Reshaping a nanobody against a cyclophilin-like domain

The surface this nanobody covers is a patch of strands and loops on a cyclophilin-like domain-containing protein. It mixes tyrosines and aliphatic side chains with amides and a few acidic residues.

Target: MKLTINGNEFQCTLENNDTAKALLDKLPLTITMNELNGNEKYYNFKERFPTKSQRMSKIYEGEIMLYQNNCLVLFYETFNSGYSYTKIGKISNTENLKAAVGSDDVTVTISK

Starting nanobody: EVQLVESGGGLVQAGGSLRLSCVASGIIVSKRALAWYRQPPGNERDWVATIKYGIAEYADSVKGRFTVSRDNAKNTLYLQMNSLEPEDTATYYCWDYGTDIWGQGTLVTVSS

This is the structural model for those sequences.
């Protein structure tokens, strides 16, 4: 899976789970992801995904997760968390990820 | 400087309704994970509700009675409290996860 953000391409390794498979079935996507907290971007789908939520004590830059059953989250900082997510995948090389996503809402193209 | 200012508390009879407000400065409400907590007299602060990614979650004791919303133009978080019960008597606080900043609180007293 590949993310294209402001002309930068990021390769993603996916989890072997129903959530990641359900996301793959929706590709290609072009979505506007909303900024949150200076460390993550999110997008709320209208449809629901399969979930297997786990409490995360630490989030790593480049991780891609689902919040509840419809919220895709891209993390672009490493920080401690107390929230629960379903893992989807992670960006293999996060160099320039923070610069590419910027500090505001951002358009992300997701493709196979 | 981040500030959160709660208002809208007061005395209400059981079965009544109140709407609490949390006006924010120094942060943009739509870009934050925010929560409502309450502290009953002589007790610890209890979680009431969270809004993150535009998705509200509620403590079991308030589900179906309380609703979180936001007014982005006024930079304000709301808590609509319906079907109030004497056990809802507490000081209510809003909290910003990202800065760990609390408001001063607003007192809600529910009489039988």
């Amino acid at each position: 899976m590949k993310l294209t953000i402001n002309g930068n391409e990021f390769q993603c390794t996916l989890e072997n789970n129903d959530t990641a498979k359900a996301l793959l079935d929706k590709l290609p996507l072009t979505i506007t992801m909303n900024e949150l907290n200076g460390n993550e971007k999110y997008y709320n789908f209208k449809e629901r995904f399969p979930t297997k939520s786990q409490r995360m004590s630490k989030i790593y830059e480049g991780e891609i997760m689902l919040y509840q059953n419809n919220c895709l989250v891209l993390f672009y900082e490493t920080f401690n968390s107390g929230y629960s997510y379903t893992k989807i995948g992670k960006i293999s090389n996060t160099e320039n990820l923070k610069a590419a996503v910027g500090s505001d809402d951002v358009t992300v193209t997701i493709s196979k | 400087e981040v500030q959160l200012v709660e208002s809208g508390g007061g005395l209400v009879q059981a079965g009544g309704s109140l709407r609490l407000s949390c006006v924010a400065s120094g942060i943009i409400v739509s870009k934050r994970a925010l929560a409502w907590y309450r502290q009953p007299p002589g007790n610890e602060r209890d979680w009431v509700a969270t809004i993150k990614y535009g998705i509200a979650e509620y403590a079991d004791s308030v589900k179906g009675r309380f609703t979180v919303s936001r007014d982005n133009a006024k930079n304000t978080l709301y808590l609509q409290m319906n079907s109030l019960e004497p056990e809802d008597t507490a000081t209510y606080y809003c909290w910003d996860y990202g800065t760990d900043i609390w408001g001063q609180g607003t007192l809600v007293t529910v009489s039988s």

All structures and binding outcomes here are computed, and none has been checked by experiment. Residues are numbered sequentially along each chain, with no antibody numbering scheme.

At the start, the binder's CDR1 loop lies by target N37 and D104, CDR2 covers the strands around target E40 and Y67, and CDR3 reaches target Y83. Each step modifies the reference, meaning the best design so far.

Probably, R32G in CDR1 leaves the binder holding the target about as tightly. The arginine rests against target N37, whereas glycine only brushes L36 and N37. The binder's K31 and A33 also lose their hydrogen bonds to N37, and K31 its salt bridge to target D104. The contacts do not explain why this costs so little. The reference stays.

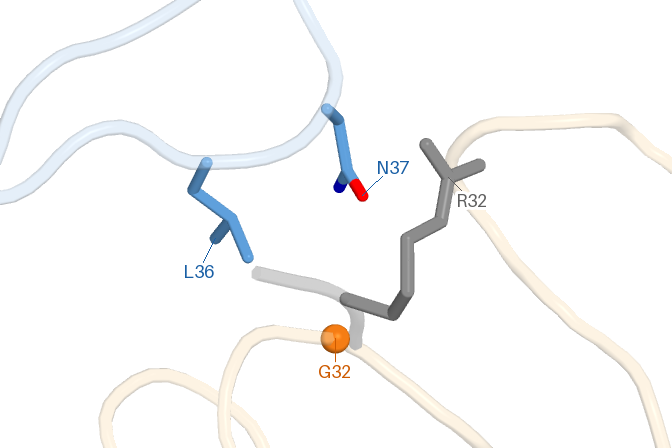
R32G near target L36 and N37, with the old side chain gray, the new one orange and target residues blue. In every panel, a dashed line is a polar contact in that particular model; the text goes by what most predictions agree on, which may be fewer bonds.

Applied to the reference, R32Y is predicted to be binding-neutral and is not kept. Tyrosine leans on target N37 as arginine does, which suggests that this contact needs no positive charge.

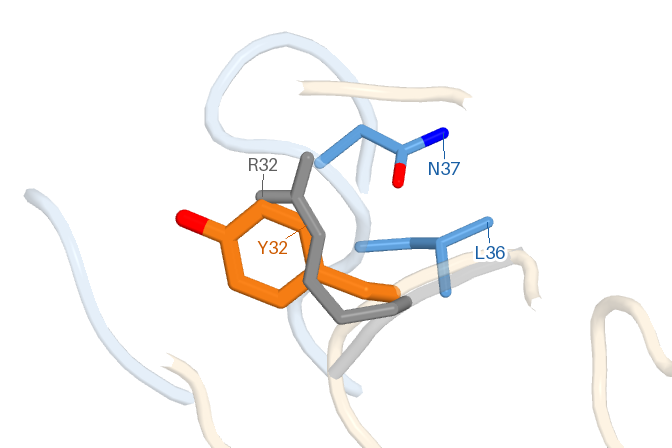
R32Y beside target L36 and N37.

Predicted affinity following G54A in CDR2 turns out essentially unchanged. Glycine grazes target Y42, and alanine grazes both Y42 and N44. The methyl seems to fit without adding much, so glycine stays.

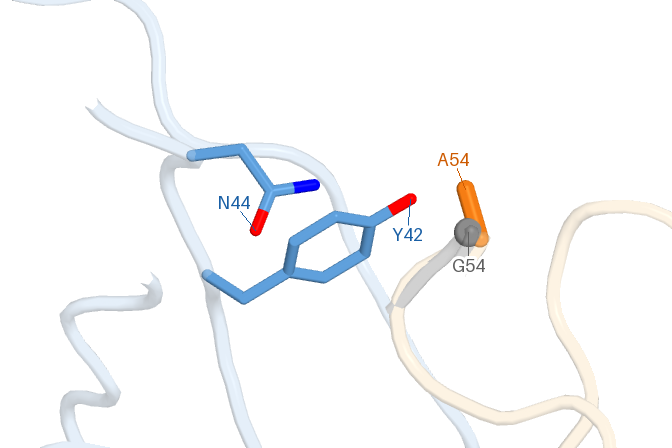
G54A with target Y42 and N44.

Our model suggests that Y53I, also in CDR2, hinders recognition of the target. The tyrosine nestles among target L36, E40, Y42, Y67, C71, V73 and Y85, and hydrogen bonds to E40 and Y85, while its backbone bonds to N44. With isoleucine, no reliable bound arrangement emerges. A short, branched side chain presumably cannot fill this pocket or satisfy its polar groups.

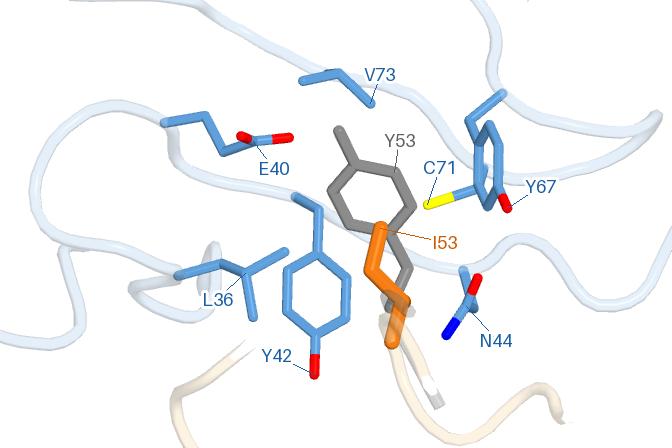
Y53I among target L36, E40, Y42, N44, Y67, C71 and V73.

Y53F is a probable impairment of binding. Phenylalanine retains the ring but lacks the hydroxyl available to target E40 and Y85, and the model again finds no convincing placement. A ring alone appears insufficient, and tyrosine stays.

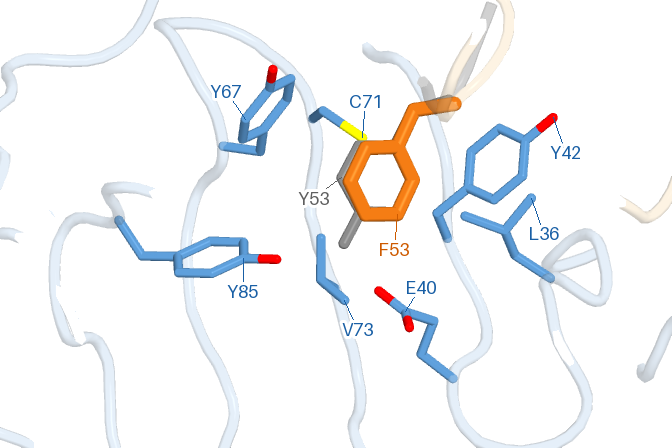
Y53F among target L36, E40, Y42, Y67, C71, V73 and Y85.

K52R in CDR2 probably makes the binder grip more tightly. Lysine lies against target L36 and Y83, with a salt bridge to E40 and a hydrogen bond to Y85. Arginine trades these for packing and hydrogen bonds with both Y67 and Y83, and binder R32 gains a bond to the backbone of target N37. Arginine's flat guanidinium group pairs well with tyrosines, which may outweigh the lost salt bridge. This becomes the reference.

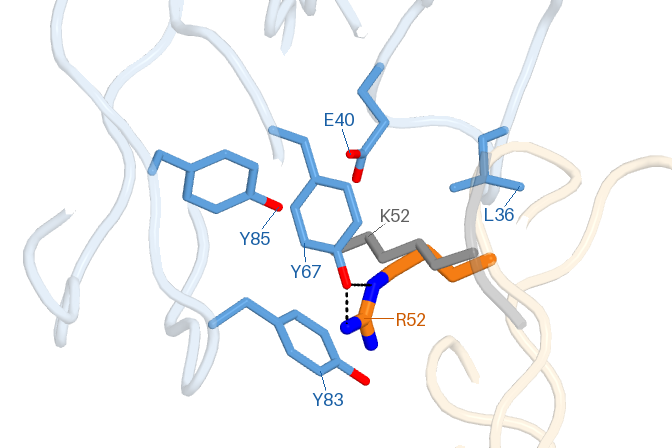
K52R with target L36, E40, Y67, Y83 and Y85.

On the new reference, Y97V in CDR3 is expected to be binding-neutral. Tyrosine touches target Y83 and hydrogen bonds to the backbone of N80, while valine makes no lasting contact. The bonds from binder R32 to target N37 and binder R52 to target Y67 also disappear. Those losses leave the even outcome unexplained, and Y97 is retained.

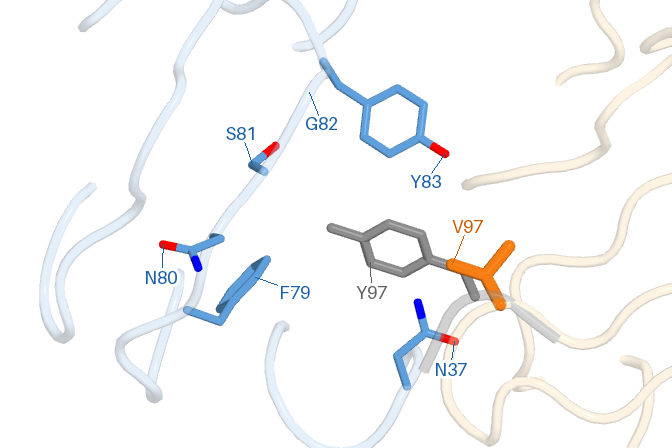
Y97V near target N37 and the stretch from F79 to Y83.

Computed affinity following Y53P comes out much lower, with no dependable model of the complex. Proline removes the ring and hydroxyl that occupy the pocket. It also restricts the backbone and has no amide hydrogen, which could disturb the loop and its bond to target N44.

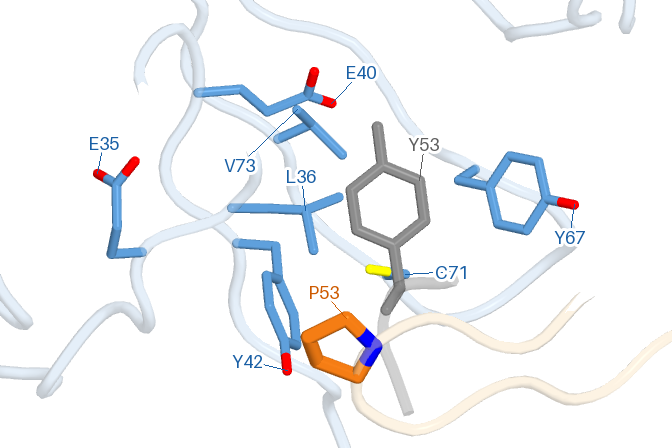
Y53P laid onto the earlier design's pose, with target residues including L36, E40, Y42 and Y67.

Our model suggests that S30R+R52I+E57Y greatly enhances recognition. In CDR1, serine had no stable contact, but R30 forms salt bridges with target D104 and D105. In CDR2, I52 gives up arginine's hydrogen bonds and sits against target L36 and Y83, while Y57 bonds to target Y67 and Q68 as glutamate did.

Binder K31 also packs against target D104 and bonds to the backbone of S103. Meanwhile, binder I55 leaves target Y67 and Q68, and binder Y97 loses its bond to target N80. Matching a positive charge to an acidic loop is a plausible source of the gain, but the three replacements arrive together, so none can claim it alone. All three enter the reference.

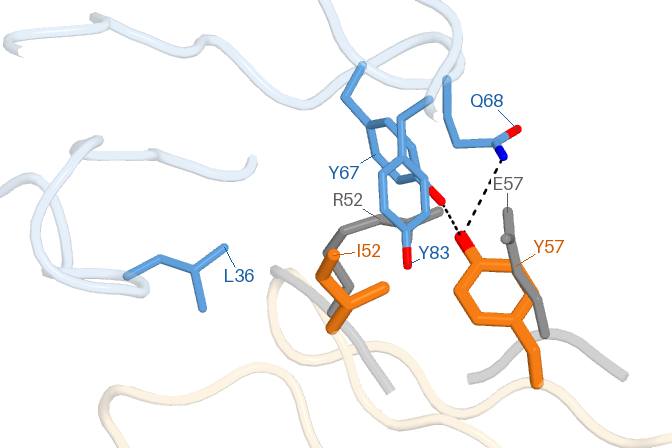
R52I and E57Y with target L36, Y67, Q68 and Y83.

R32H+I52R+Y57E is a probable setback for binding. Histidine only skims target L36 and N37, where arginine rested on N37. The restored R52 hydrogen bonds to target Y67 and Y83 but lacks isoleucine's contact with L36, and E57 keeps the bonds to Y67 and Q68. Binder I55 and Y97 recover their earlier contacts, yet R30 loses its salt bridge to target D104, and K31 its packing there and its bond to S103. Simply having R30 appears insufficient in this combination, and the reference stands.

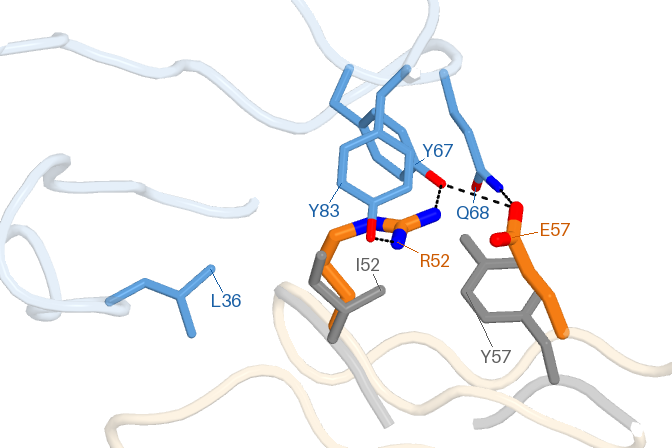
I52R and Y57E with target L36, Y67, Q68 and Y83.

T50S in CDR2 probably leaves the binder attached far less tightly. In the reference, threonine just reaches target Y83. Serine makes no consistent contact, and binder Y57 loses its bond to target Y67. That seems too little to explain so large a drop, though threonine's methyl may help support the loop. T50 stays.

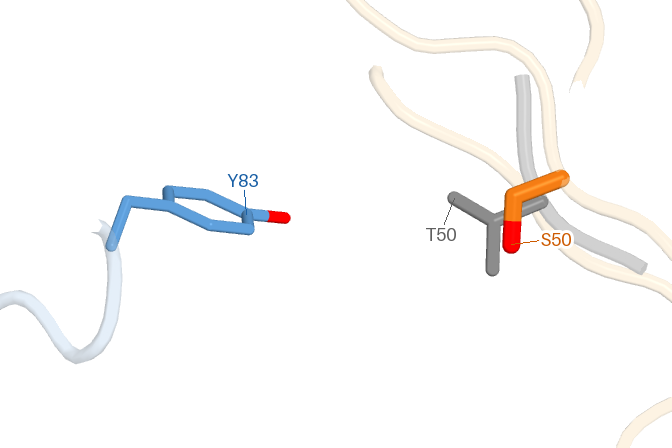
T50S beside target Y83.

Applied to the reference, R32D+Y53L+G54L is predicted to strongly disfavor binding, and no credible complex results. Aspartate reverses the charge beside target N37, L53 replaces the pocket's tyrosine with a nonpolar side chain, and L54 adds bulk near target Y42. The earlier single replacements make position 53 the main suspect, although the others may contribute.

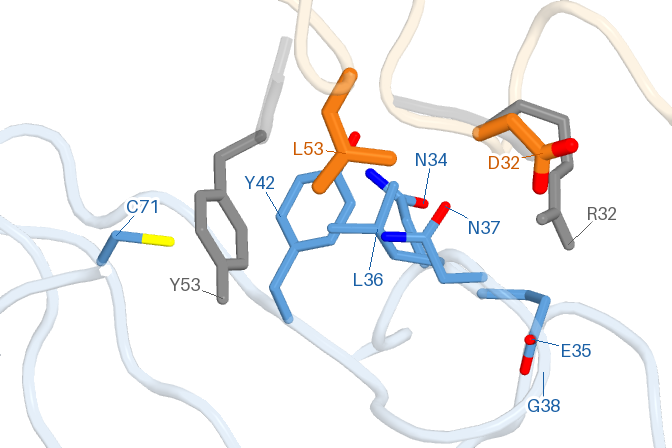
Y53L and R32D laid onto the earlier design's pose, with target residues including L36, N37, Y42 and C71.

Modelled affinity following K31R+R32H+Y53R is much lower. R31 keeps most of lysine's contacts but loses the bond to target S103, and H32 has only a glancing hold on target L36 and N37. R53 preserves most of tyrosine's packing, bonds to target Y85 and forms a salt bridge with E40. Binder Y97 regains its bond to target N80, while binder R30 loses its salt bridge to target D104. Burying a flexible, charged side chain may be costly despite these contacts, but this step cannot separate that from the CDR1 changes.

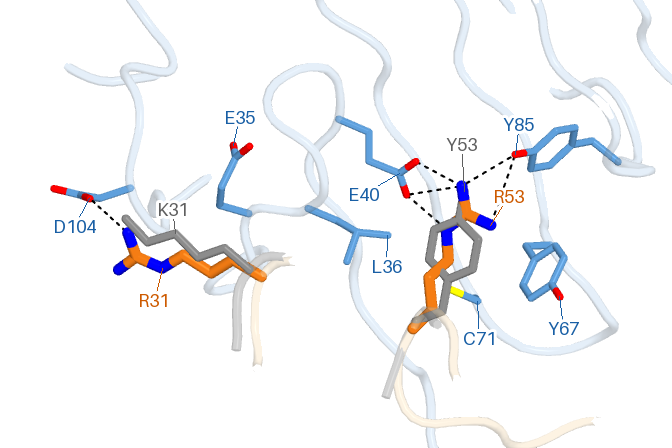
Y53R and K31R with target E35, L36, E40, Y67, C71, Y85 and D104.

Our model suggests that I52Y+Y53F+G54Y severely hinders recognition, and it cannot place the binder reliably. Large rings replace the isoleucine against target L36 and Y83 and the glycine by target Y42, while position 53 loses its hydroxyl. Crowding could be compounding the loss of hydrogen bonds.

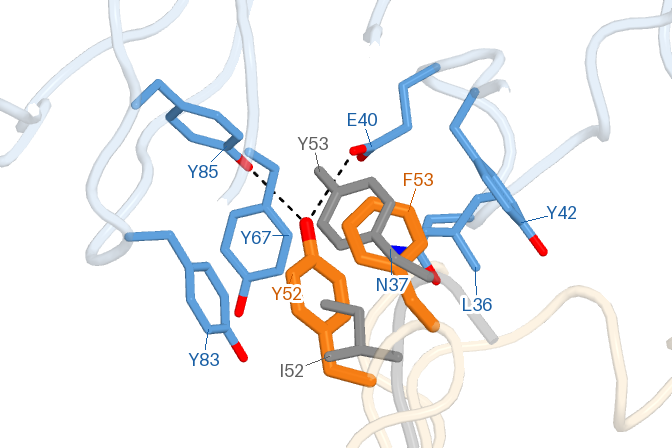
Y53F and I52Y with target L36, N37, E40, Y42, Y67, Y83 and Y85.

G98A in CDR3 is a probable improvement in binding. Glycine has no persistent contact, whereas alanine's methyl settles against target N37. It likely fills a small gap and may also steady the loop. A98 joins the reference.

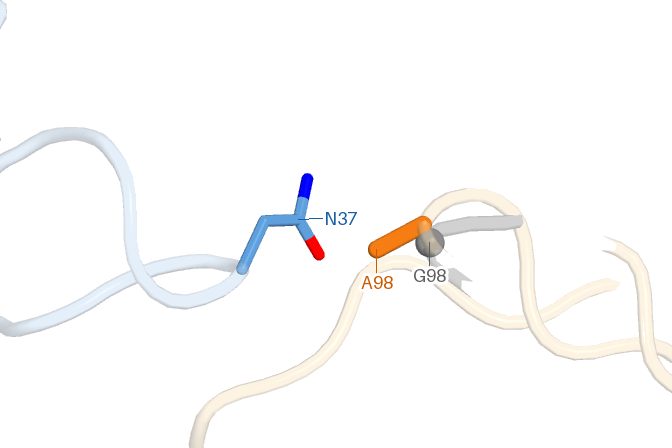
G98A beside target N37.

Probably, Y53F on this reference leaves the binder holding on far less tightly. This time the complex can be modelled: the ring keeps most of its packing and the backbone still bonds to target N44, while binder I52 picks up contact with target L36. Gone are the hydrogen bonds to target E40 and Y85, along with the packing against Y85. Since the replacement removes only the hydroxyl, those bonds appear central to the fit. Tyrosine stays.

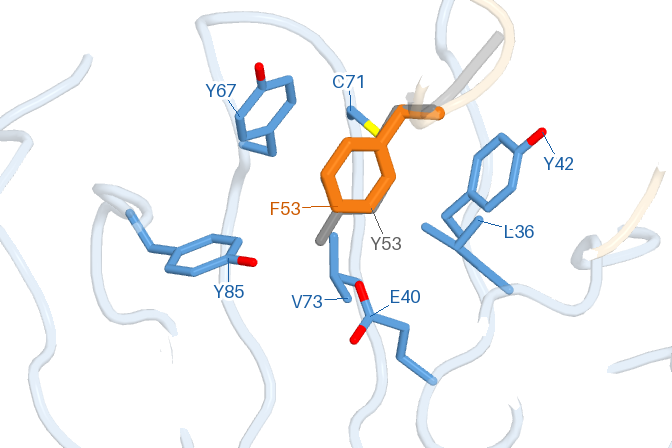
Y53F with target L36, E40, Y42, Y67, C71, V73 and Y85.

The best design overall carries S30R+K52I+E57Y+G98A relative to the start. It is predicted to bind far better, and its interface is modelled with confidence.

Final nanobody: EVQLVESGGGLVQAGGSLRLSCVASGIIVRKRALAWYRQPPGNERDWVATIIYGIAYYADSVKGRFTVSRDNAKNTLYLQMNSLEPEDTATYYCWDYATDIWGQGTLVTVSS

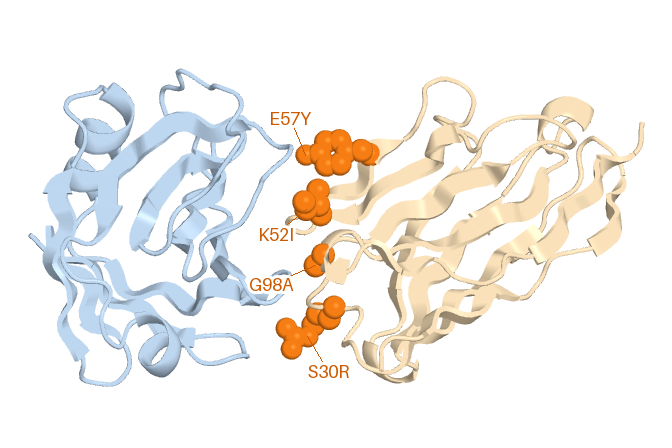
The final complex, with the target pale blue, the binder pale orange and side chains that differ from the start as orange spheres.

Above all, the predictions favor tyrosine at binder position 53, with its ring in the pocket lined by target L36, Y42, Y67, C71 and V73 and its hydroxyl meeting E40 and Y85. They favor threonine at 50 and a small methyl at 98 against target N37. They also favor, as a set, arginine at 30 joining K31 at the target's acidic D104 and D105 loop, isoleucine at 52 against target Y83, and tyrosine at 57 bonding to target Y67 and Q68.

Binder positions 32 and 97 look more forgiving, and 54 accepts alanine, though bulky residues there appear only in combinations that fared poorly. The changes the predictions argue against most clearly are trimming T50 to serine and replacing Y53, even with something as similar as phenylalanine.